Mutational analysis of a minibinder against a YokE-like PH domain

The site on this YokE-like PH domain-containing protein from Acidihalobacter aeolianus poses a problem of mixed chemistry. Nonpolar side chains on a helix and a neighboring strand lie among basic residues and an acidic loop, so a binder has to cover hydrophobic surface without stranding charges or backbone groups. The starting design is a 66-residue helical minibinder. All structures here are computed rather than measured, as is every judgment that a change raises, lowers or preserves binding.

Target sequence: MAKQSGDDRFLTRRELKHLPELLLDDEQVISFASGIMDGNSWLIALTDMRIIFINKKFLWGMEFTSINLNQINAITGRTGIVMGAIAIEDGASTRTIKNVLKRCVNPFVQSANQALFALRQPRGA

Starting binder sequence: DQIEIAEIYAKYPKKLHSVFGRFVEQMREAALKKGKEKKAELMKKYFNSGKYDELYDVLKEFLEAQ

Co-folded model of the target and the binder:
């Protein structure tokens, strides 16, 4: 619950400790955000391959799902006075994470769009 | 808490490289504000050269002195 200097994405050391175990050998975490989706608290990890949604349940282990970057149509952010939201659109649905700290919204969205752009760039030539 | 986070970053320095780099820059700035210029220099040097065991030692020493 308490937070310092914008390390909100590390509220639960358990997720940070176990997240690298879920990653492919050459997959790299780029950014984090946290907020509320479907009534639950989630950590959202952006990697160079996908966005990983990690449910912050403490008693029953870590629940997660992911959306590969190549399946994402759009990532957008909205900021209010104190909090904001991040919306992630694939071809089937839009997932909206609410109650994201205002200061975390734009850096996450910028990093995500840069990762999407890098994925679309052809190599060579 | 921060020492534990530094340990995780040092254990997975490739997978967490970007986030680790931002953490190191934050610690470098804190070291400079405390007048620990040599430690701040070593933090940047060890991170940029991929000497993550040495980096963890410097980060731990700085954080324990706080």
């Amino acid at each position: 619950m308490a937070k310092q200097s914008g390390d909100d994405r590390f509220l639960t050391r358990r997720e940070l400790k176990h997240l690298p175990e879920l990653l492919l050998d050459d997959e790299q975490v780029i950014s984090f955000a946290s907020g509320i989706m479907d009534g639950n608290s989630w950590l959202i990890a952006l990697t160079d391959m996908r966005i990983i949604f990690i449910n912050k349940k403490f008693l029953w282990g870590m629940e997660f799902t992911s959306i590969n970057l190549n399946q994402i149509n759009a990532i957008t952010g909205r900021t209010g006075i104190v909090m904001g939201a991040i919306a992630i659109e694939d071809g089937a649905s839009t997932r909206t994470i609410k109650n994201v700290l205002k200061r975390c919204v734009n850096p996450f969205v910028q990093s995500a769009n840069q990762a999407l752009f890098a994925l679309r760039q052809p190599r060579g030539a | 808490d921060q020492i534990e986070i530094a340990e995780i970053y040092a254990k997975y320095p490739k997978k967490l490289h970007s986030v680790f780099g931002r953490f190191v820059e934050q610690m470098r700035e804190a070291a400079l504000k405390k007048g620990k210029e040599k430690k701040a220099e070593l933090m940047k040097k060890y991170f940029n050269s991929g000497k993550y065991d040495e980096l963890y030692d410097v980060l731990k020493e700085f954080l324990e002195a706080q």

In the starting model, Glu4, Ile5 and Ile8 of the binder's first helix lie along target Arg13, Leu16 and Lys17, and Tyr12 in the following loop covers target Pro20. From the second helix, binder Lys15, Leu16, Val19 and Arg22 reach a target surface running from Pro20 to Phe32. Each step mutates the current lead, meaning the best design so far, and is compared with it. All mutations are in the binder.

Step 1. Tyr12Thr shortens the loop residue resting on target Pro20, while Lys15Val replaces a residue that contacts target Pro20 and Leu23 and hydrogen-bonds to the backbone of Pro20 and Val29. The double mutant should, by prediction, bind the target far less avidly than the starting design, which remains the lead. No reliable docking arrangement emerges. Two short, β-branched side chains probably cannot span the same surface, although their effects cannot be separated.

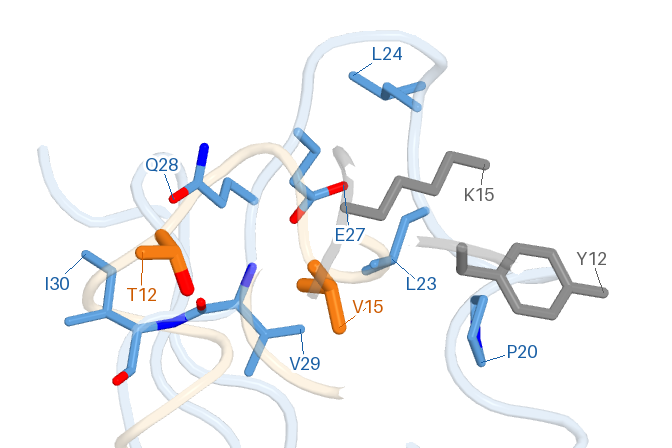
Lys15Val and Tyr12Thr overlaid on the earlier pose near target Pro20, Leu23 and Val29, with old side chains gray, new ones orange and target residues blue. Each close-up shows one of several predicted models, with close polar atoms joined by dashes; some don't hold up in repeat predictions, and the text doesn't count them.

Step 2. Tyr9Ile alters a first-helix residue with no persistent target contact, and His17Asn a second-helix residue that only grazes target Gln28. With both in place, the target is predicted to be engaged worse than by the current lead, and the pair is dropped. Ile9 likewise makes no lasting contact and Asn17 still grazes Gln28, so the contacts do not explain the loss.

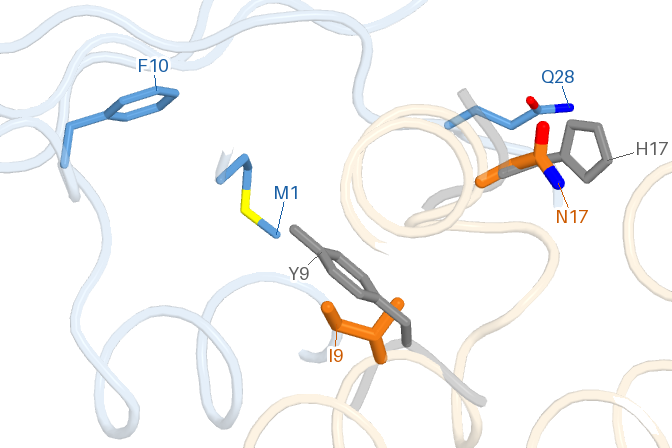
Tyr9Ile and His17Asn, shown with target Met1, Phe10 and Gln28.

Step 3. Gln26Asp puts a negative charge on the second helix, where the glutamine brushes target Ser5. Taken on its own, it appears binding-neutral in the model, and the lead is unchanged. Asp26 forms a salt bridge with target Arg9, while binder Lys15 loses its packing against target Pro20. These changes may cancel, or an ion pair at the rim may simply be worth little in water.

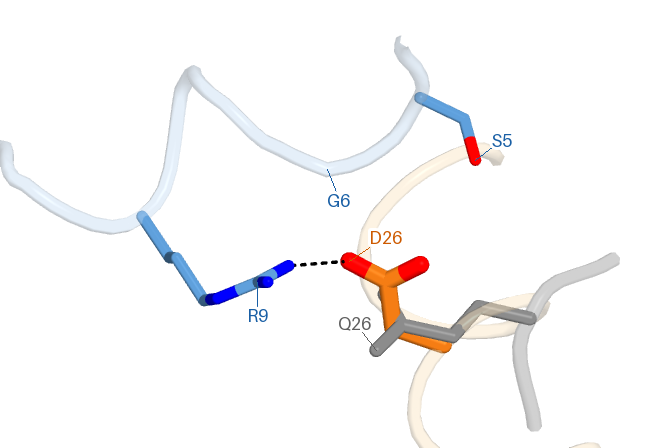
Gln26Asp, shown with target Ser5, Gly6 and Arg9.

Step 4. Ser18Pro is combined with Gln26Asp. The serine lies in marginal contact with target Val29 and Ile30, and the glutamine with target Ser5. Our model suggests that the pair enhances recognition of the target, and this variant becomes the current lead. Pro18 nestles against target Gln28, Val29 and Ile30, binder Lys14 gains a backbone hydrogen bond to Gln28, and Asp26 merely skims Ser5. Since Gln26Asp alone is neutral, proline is the likely source of the gain. Its ring offers nonpolar surface, and it sits near the start of the helix, where proline is most easily accommodated.

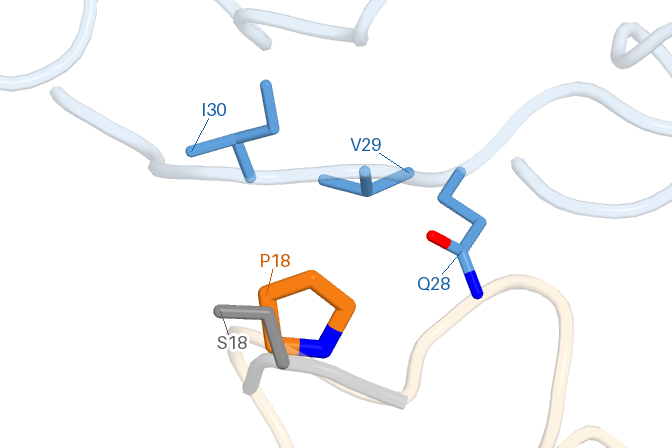
Ser18Pro, shown with target Gln28, Val29 and Ile30.

Step 5. Val19Ala trims a side chain lying across target Val29, Ile30, Ser31 and Phe32, and Phe23Leu changes one with no regular target contact. The mutant is expected to bind much less avidly than the current lead and is discarded. The model cannot place it with confidence. Alanine may leave a gap over the target strand, though Phe23 could also matter by supporting the binder's fold.

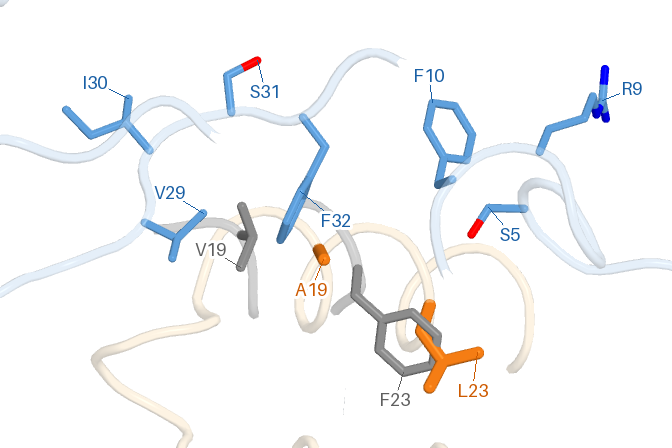
Val19Ala and Phe23Leu, shown with target Phe10 and Val29 through Phe32.

Step 6. Tyr9Met replaces a ring that, in the current lead, touches target Leu16. Lys15Arg enlarges the residue that lies against target Leu23 and Asp25 and bonds to the Pro20 and Val29 backbone. With these in place, modelled engagement of the target is worse, and neither is kept. Arg15 preserves the hydrogen bonds and adds a salt bridge to Asp25, but the binder shifts, Met9 has no stable contact, and binder Pro18 leaves target Val29 and Ile30. The new ion pair apparently fails to repay the lost nonpolar packing.

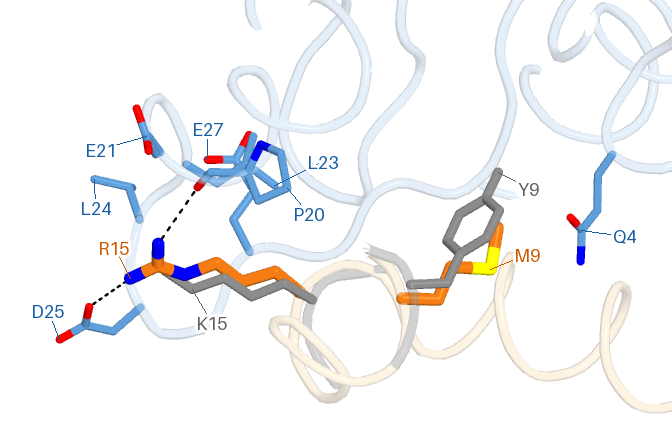
Lys15Arg and Tyr9Met, shown with target Pro20, Leu23 and Asp25.

Step 7. Tyr9Arg brings a charge to the position beside target Leu16, and Asp26Asn removes one from the residue skimming target Ser5. Taken together, they appear in the calculation to disfavor binding strongly, so the lead stands. The variant has no well-defined bound position. Arginine is a plausible cause, being a poor partner for leucine on an arginine- and lysine-rich face, but it is not tested alone.

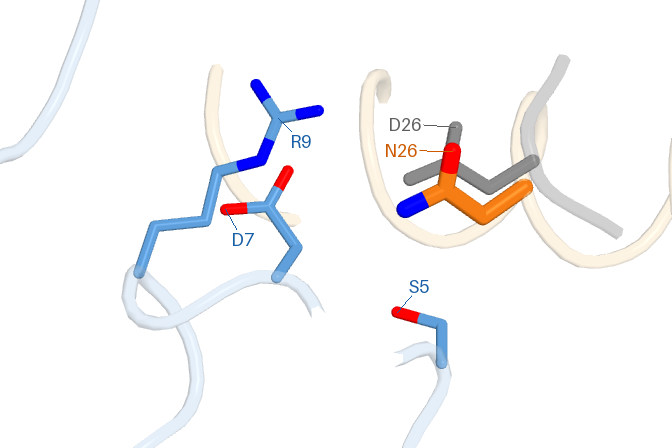
Asp26Asn overlaid on the earlier pose, with target Ser5, Asp7 and Arg9.

Step 8. Tyr9Phe removes the hydroxyl from the ring touching target Leu16, and Lys15Phe places an aromatic group where lysine meets target Leu23, Asp25 and the Pro20 backbone. Our model suggests that the pair severely hinders recognition, and it is set aside. No dependable complex is obtained. The change at 15 is chemically the larger, since a phenyl ring cannot donate a hydrogen bond to a carbonyl and suits an acidic loop poorly, but either mutation could contribute.

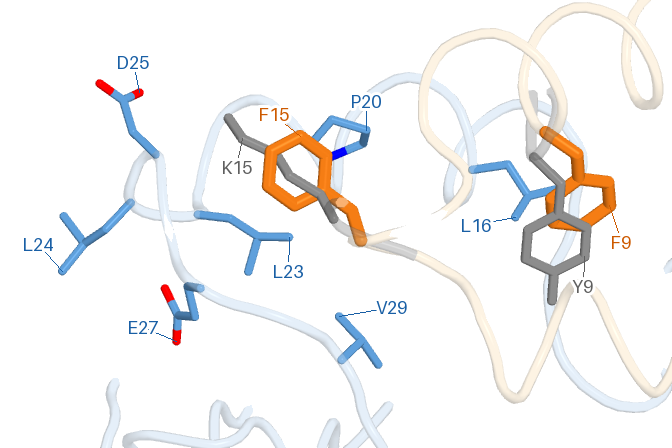
Lys15Phe and Tyr9Phe, shown with target Leu16, Pro20, Leu23 and Asp25.

Step 9. Ile8Met changes the residue set against target Leu16 and Lys17, and Tyr12Ile the one over target Pro20. This mutant is predicted to bind far less avidly than the current lead and is not retained. Its placement on the target is uncertain. As in step 1, a β-branched residue replaces the ring at 12, hinting that Pro20 prefers a flat partner, although a second mutation is present in both cases.

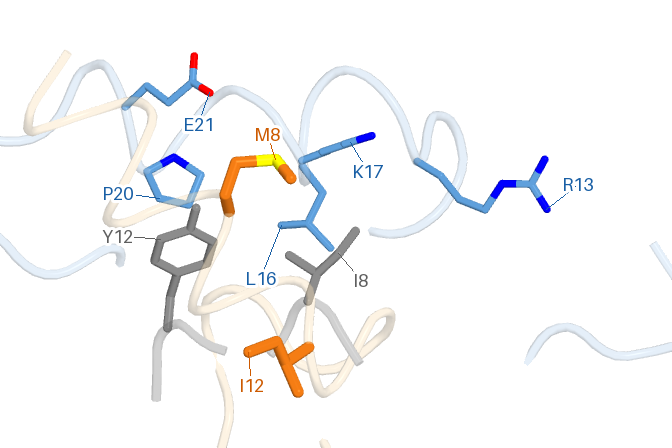
Ile8Met and Tyr12Ile overlaid on the earlier pose, with target Leu16, Lys17 and Pro20.

Step 10. Tyr12Phe removes only the hydroxyl from the side chain covering target Pro20. With it in place, the target is predicted to be engaged about as well as by the current lead, which keeps its tyrosine. Phe12 still lies against Pro20. The hydroxyl thus seems dispensable, consistent with the common pairing of an aromatic face with a proline ring.

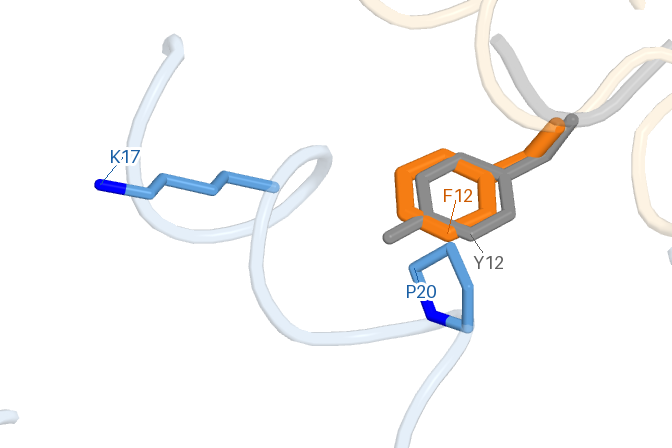
Tyr12Phe, shown with target Lys17 and Pro20.

Step 11. Ile8Leu moves the branch point of the side chain contacting target Leu16 and Lys17, and Phe23Met makes a residue with no lasting target contact more flexible. Taken together, they appear binding-neutral in the model and are not adopted. The binder shifts, with Leu8 additionally reaching target Arg13, and Met23 and binder Asp26 meeting target Phe10. Binder Glu4 gains a salt bridge to target Lys17, and binder Tyr9 a hydrogen bond to the target Leu11 backbone. The added contacts evidently describe an alternative fit of similar quality.

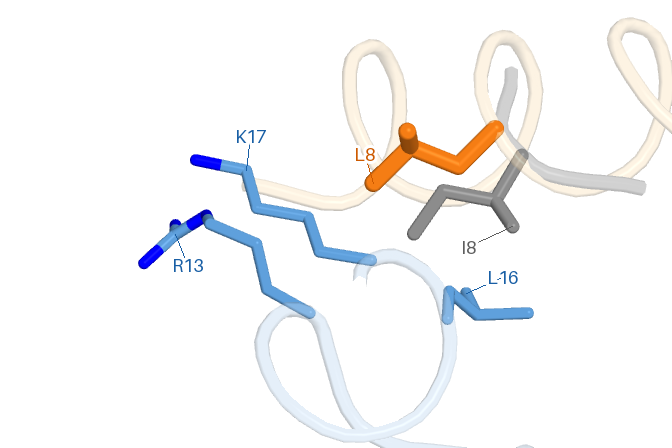
Ile8Leu, shown with target Arg13, Leu16 and Lys17.

Step 12. Glu4Leu removes the carboxylate that pairs with target Arg13, and Phe23Ile introduces β-branching at a position without a persistent target partner. Our model suggests that these greatly hinder recognition, and the lead is unchanged. No convincing binding mode is found. Leucine cannot offset the charge of Arg13, and isoleucine may disturb the binder's own packing, so either could be responsible.

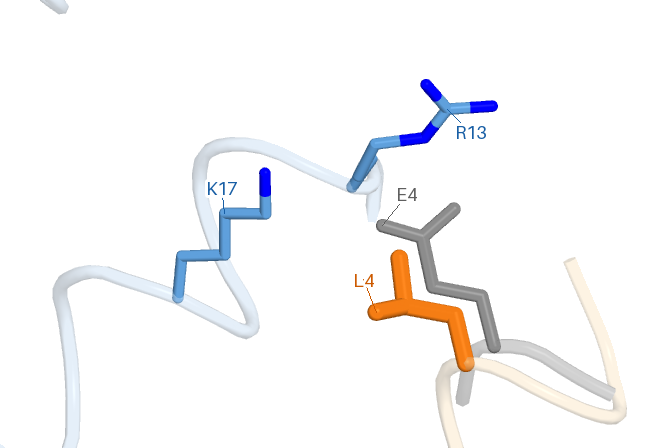
Glu4Leu, shown with target Arg13 and Lys17.

Step 13. Tyr9Asn puts a small polar group in place of the ring beside target Leu16, and Phe23Trp enlarges a side chain that lacks consistent target contact. The mutant is expected to bind much less avidly than the current lead and is abandoned. The model settles on no trustworthy orientation. Asparagine would cover Leu16 poorly and tryptophan may crowd its surroundings, but both explanations are conjecture.

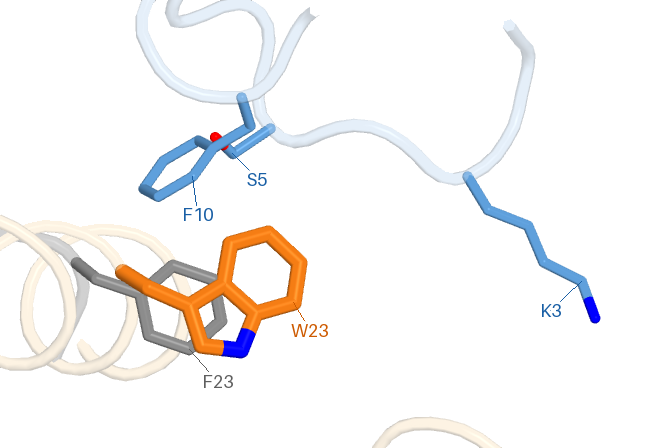
Phe23Trp overlaid on the earlier pose, with target Lys3, Ser5 and Phe10.

Step 14. Arg22Val shortens the second-helix residue that hydrogen-bonds to the backbone of target Ile30. With valine in place, the target is predicted to be engaged worse than by the current lead, and the mutation is rejected. Val22 loses that bond and only brushes target Arg9. The position probably needs a long side chain ending in a donor to reach the strand backbone.

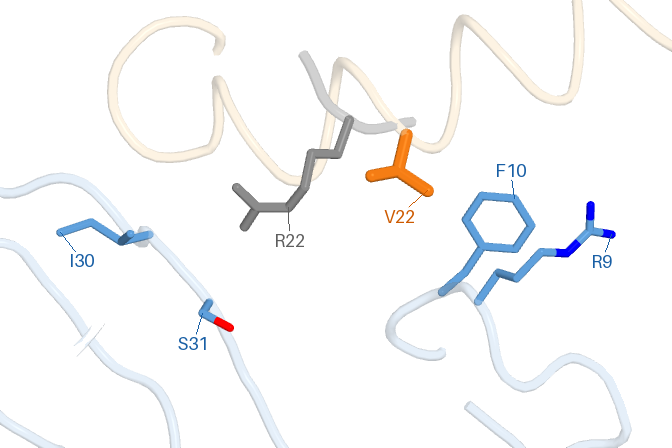
Arg22Val, shown with target Arg9, Ile30 and Ser31.

Step 15. Arg22Lys exchanges the guanidinium group bonded to the target Ile30 backbone for an amine. Taken on its own, it appears in the model to favor binding, and the variant becomes the current lead. Lys22 retains the hydrogen bond that valine cannot make. The contacts do not show why it surpasses arginine, though its smaller tip may fit the site more easily.

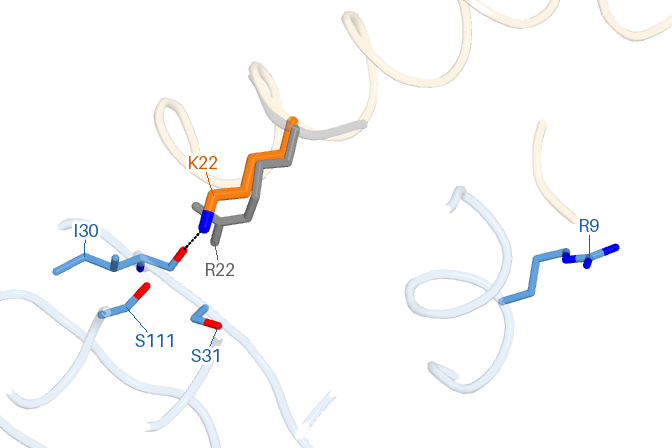
Arg22Lys, shown with target Arg9, Ile30, Ser31 and Ser111.

Step 16. Gln2Leu and His17Phe make two peripheral residues hydrophobic, the first in glancing contact with target Ser5 and the second with target Gln28. Our model suggests that they markedly hinder recognition, and neither is carried forward. Leu2 only skims target Met1, and Phe17 still grazes Gln28. Binder Leu16 gains contact with target Leu16, while binder Val19 loses target Ile30. The new nonpolar groups seem to find little to bury against, but such modest changes hardly account for the size of the loss.

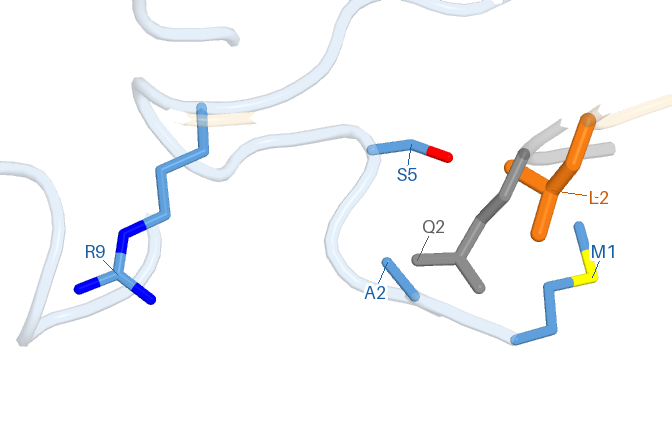
Gln2Leu, shown with target Met1, Ala2 and Ser5.

Step 17. Leu16Phe enlarges the binder residue lying against target Pro20 and Val29, and His17Arg lengthens its neighbor at the edge of target Gln28. The mutant should, by prediction, bind the target more avidly than the current lead, and it replaces that design. Phe16 keeps both contacts and extends to target Leu16, binder Val19 gains a main-chain hydrogen bond with target Val29, and Arg17 remains peripheral. Fuller occupation of the hollow between target helix and strand is a plausible reason, although the two mutations are not tested separately.

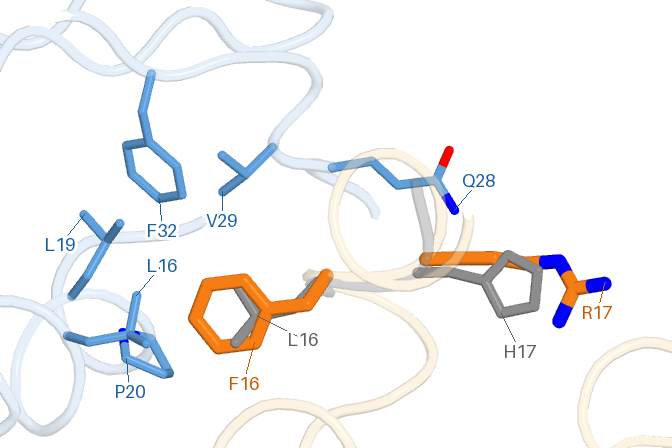
Leu16Phe and His17Arg, shown with target Leu16, Pro20, Gln28 and Val29.

The best design overall carries Leu16Phe, His17Arg, Ser18Pro, Arg22Lys and Gln26Asp. It is predicted to bind far better than the starting design, and its interface is modelled with confidence.

Final binder sequence: DQIEIAEIYAKYPKKFRPVFGKFVEDMREAALKKGKEKKAELMKKYFNSGKYDELYDVLKEFLEAQ

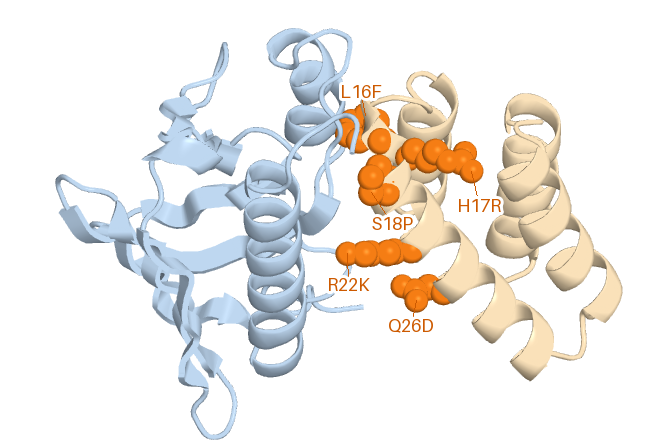
The final complex, with the target pale blue, the binder pale orange and side chains that differ from the start as orange spheres.

The predictions favor a continuous nonpolar cover over target Leu16, Pro20 and Val29 through Phe32. In the binder, aliphatic residues at 5 and 8 and tyrosine at 9 line the target helix, an aromatic ring at 12 covers Pro20, and phenylalanine at 16 bridges helix and strand. Proline at 18 and valine at 19 lie along the strand.

Around this patch, the models favor donors directed at the target backbone. Binder Lys15 bonds to Pro20 and Leu23, and binder Lys22 to Ile30 and, in the final complex, also to Ser111. Binder Lys14 pairs with target Asp26, and binder Glu4 remains beside target Arg13.

The predictions argue against a short nonpolar residue at 22. More tentatively, because the mutations come in pairs, they argue against replacing Glu4, Tyr9 or Lys15, losing the ring at 12, shrinking Val19, or adding hydrophobic groups at the rim. Variants that gain a salt bridge do not reliably improve, so the predictions favor preserving nonpolar packing and backbone hydrogen bonds over adding ion pairs.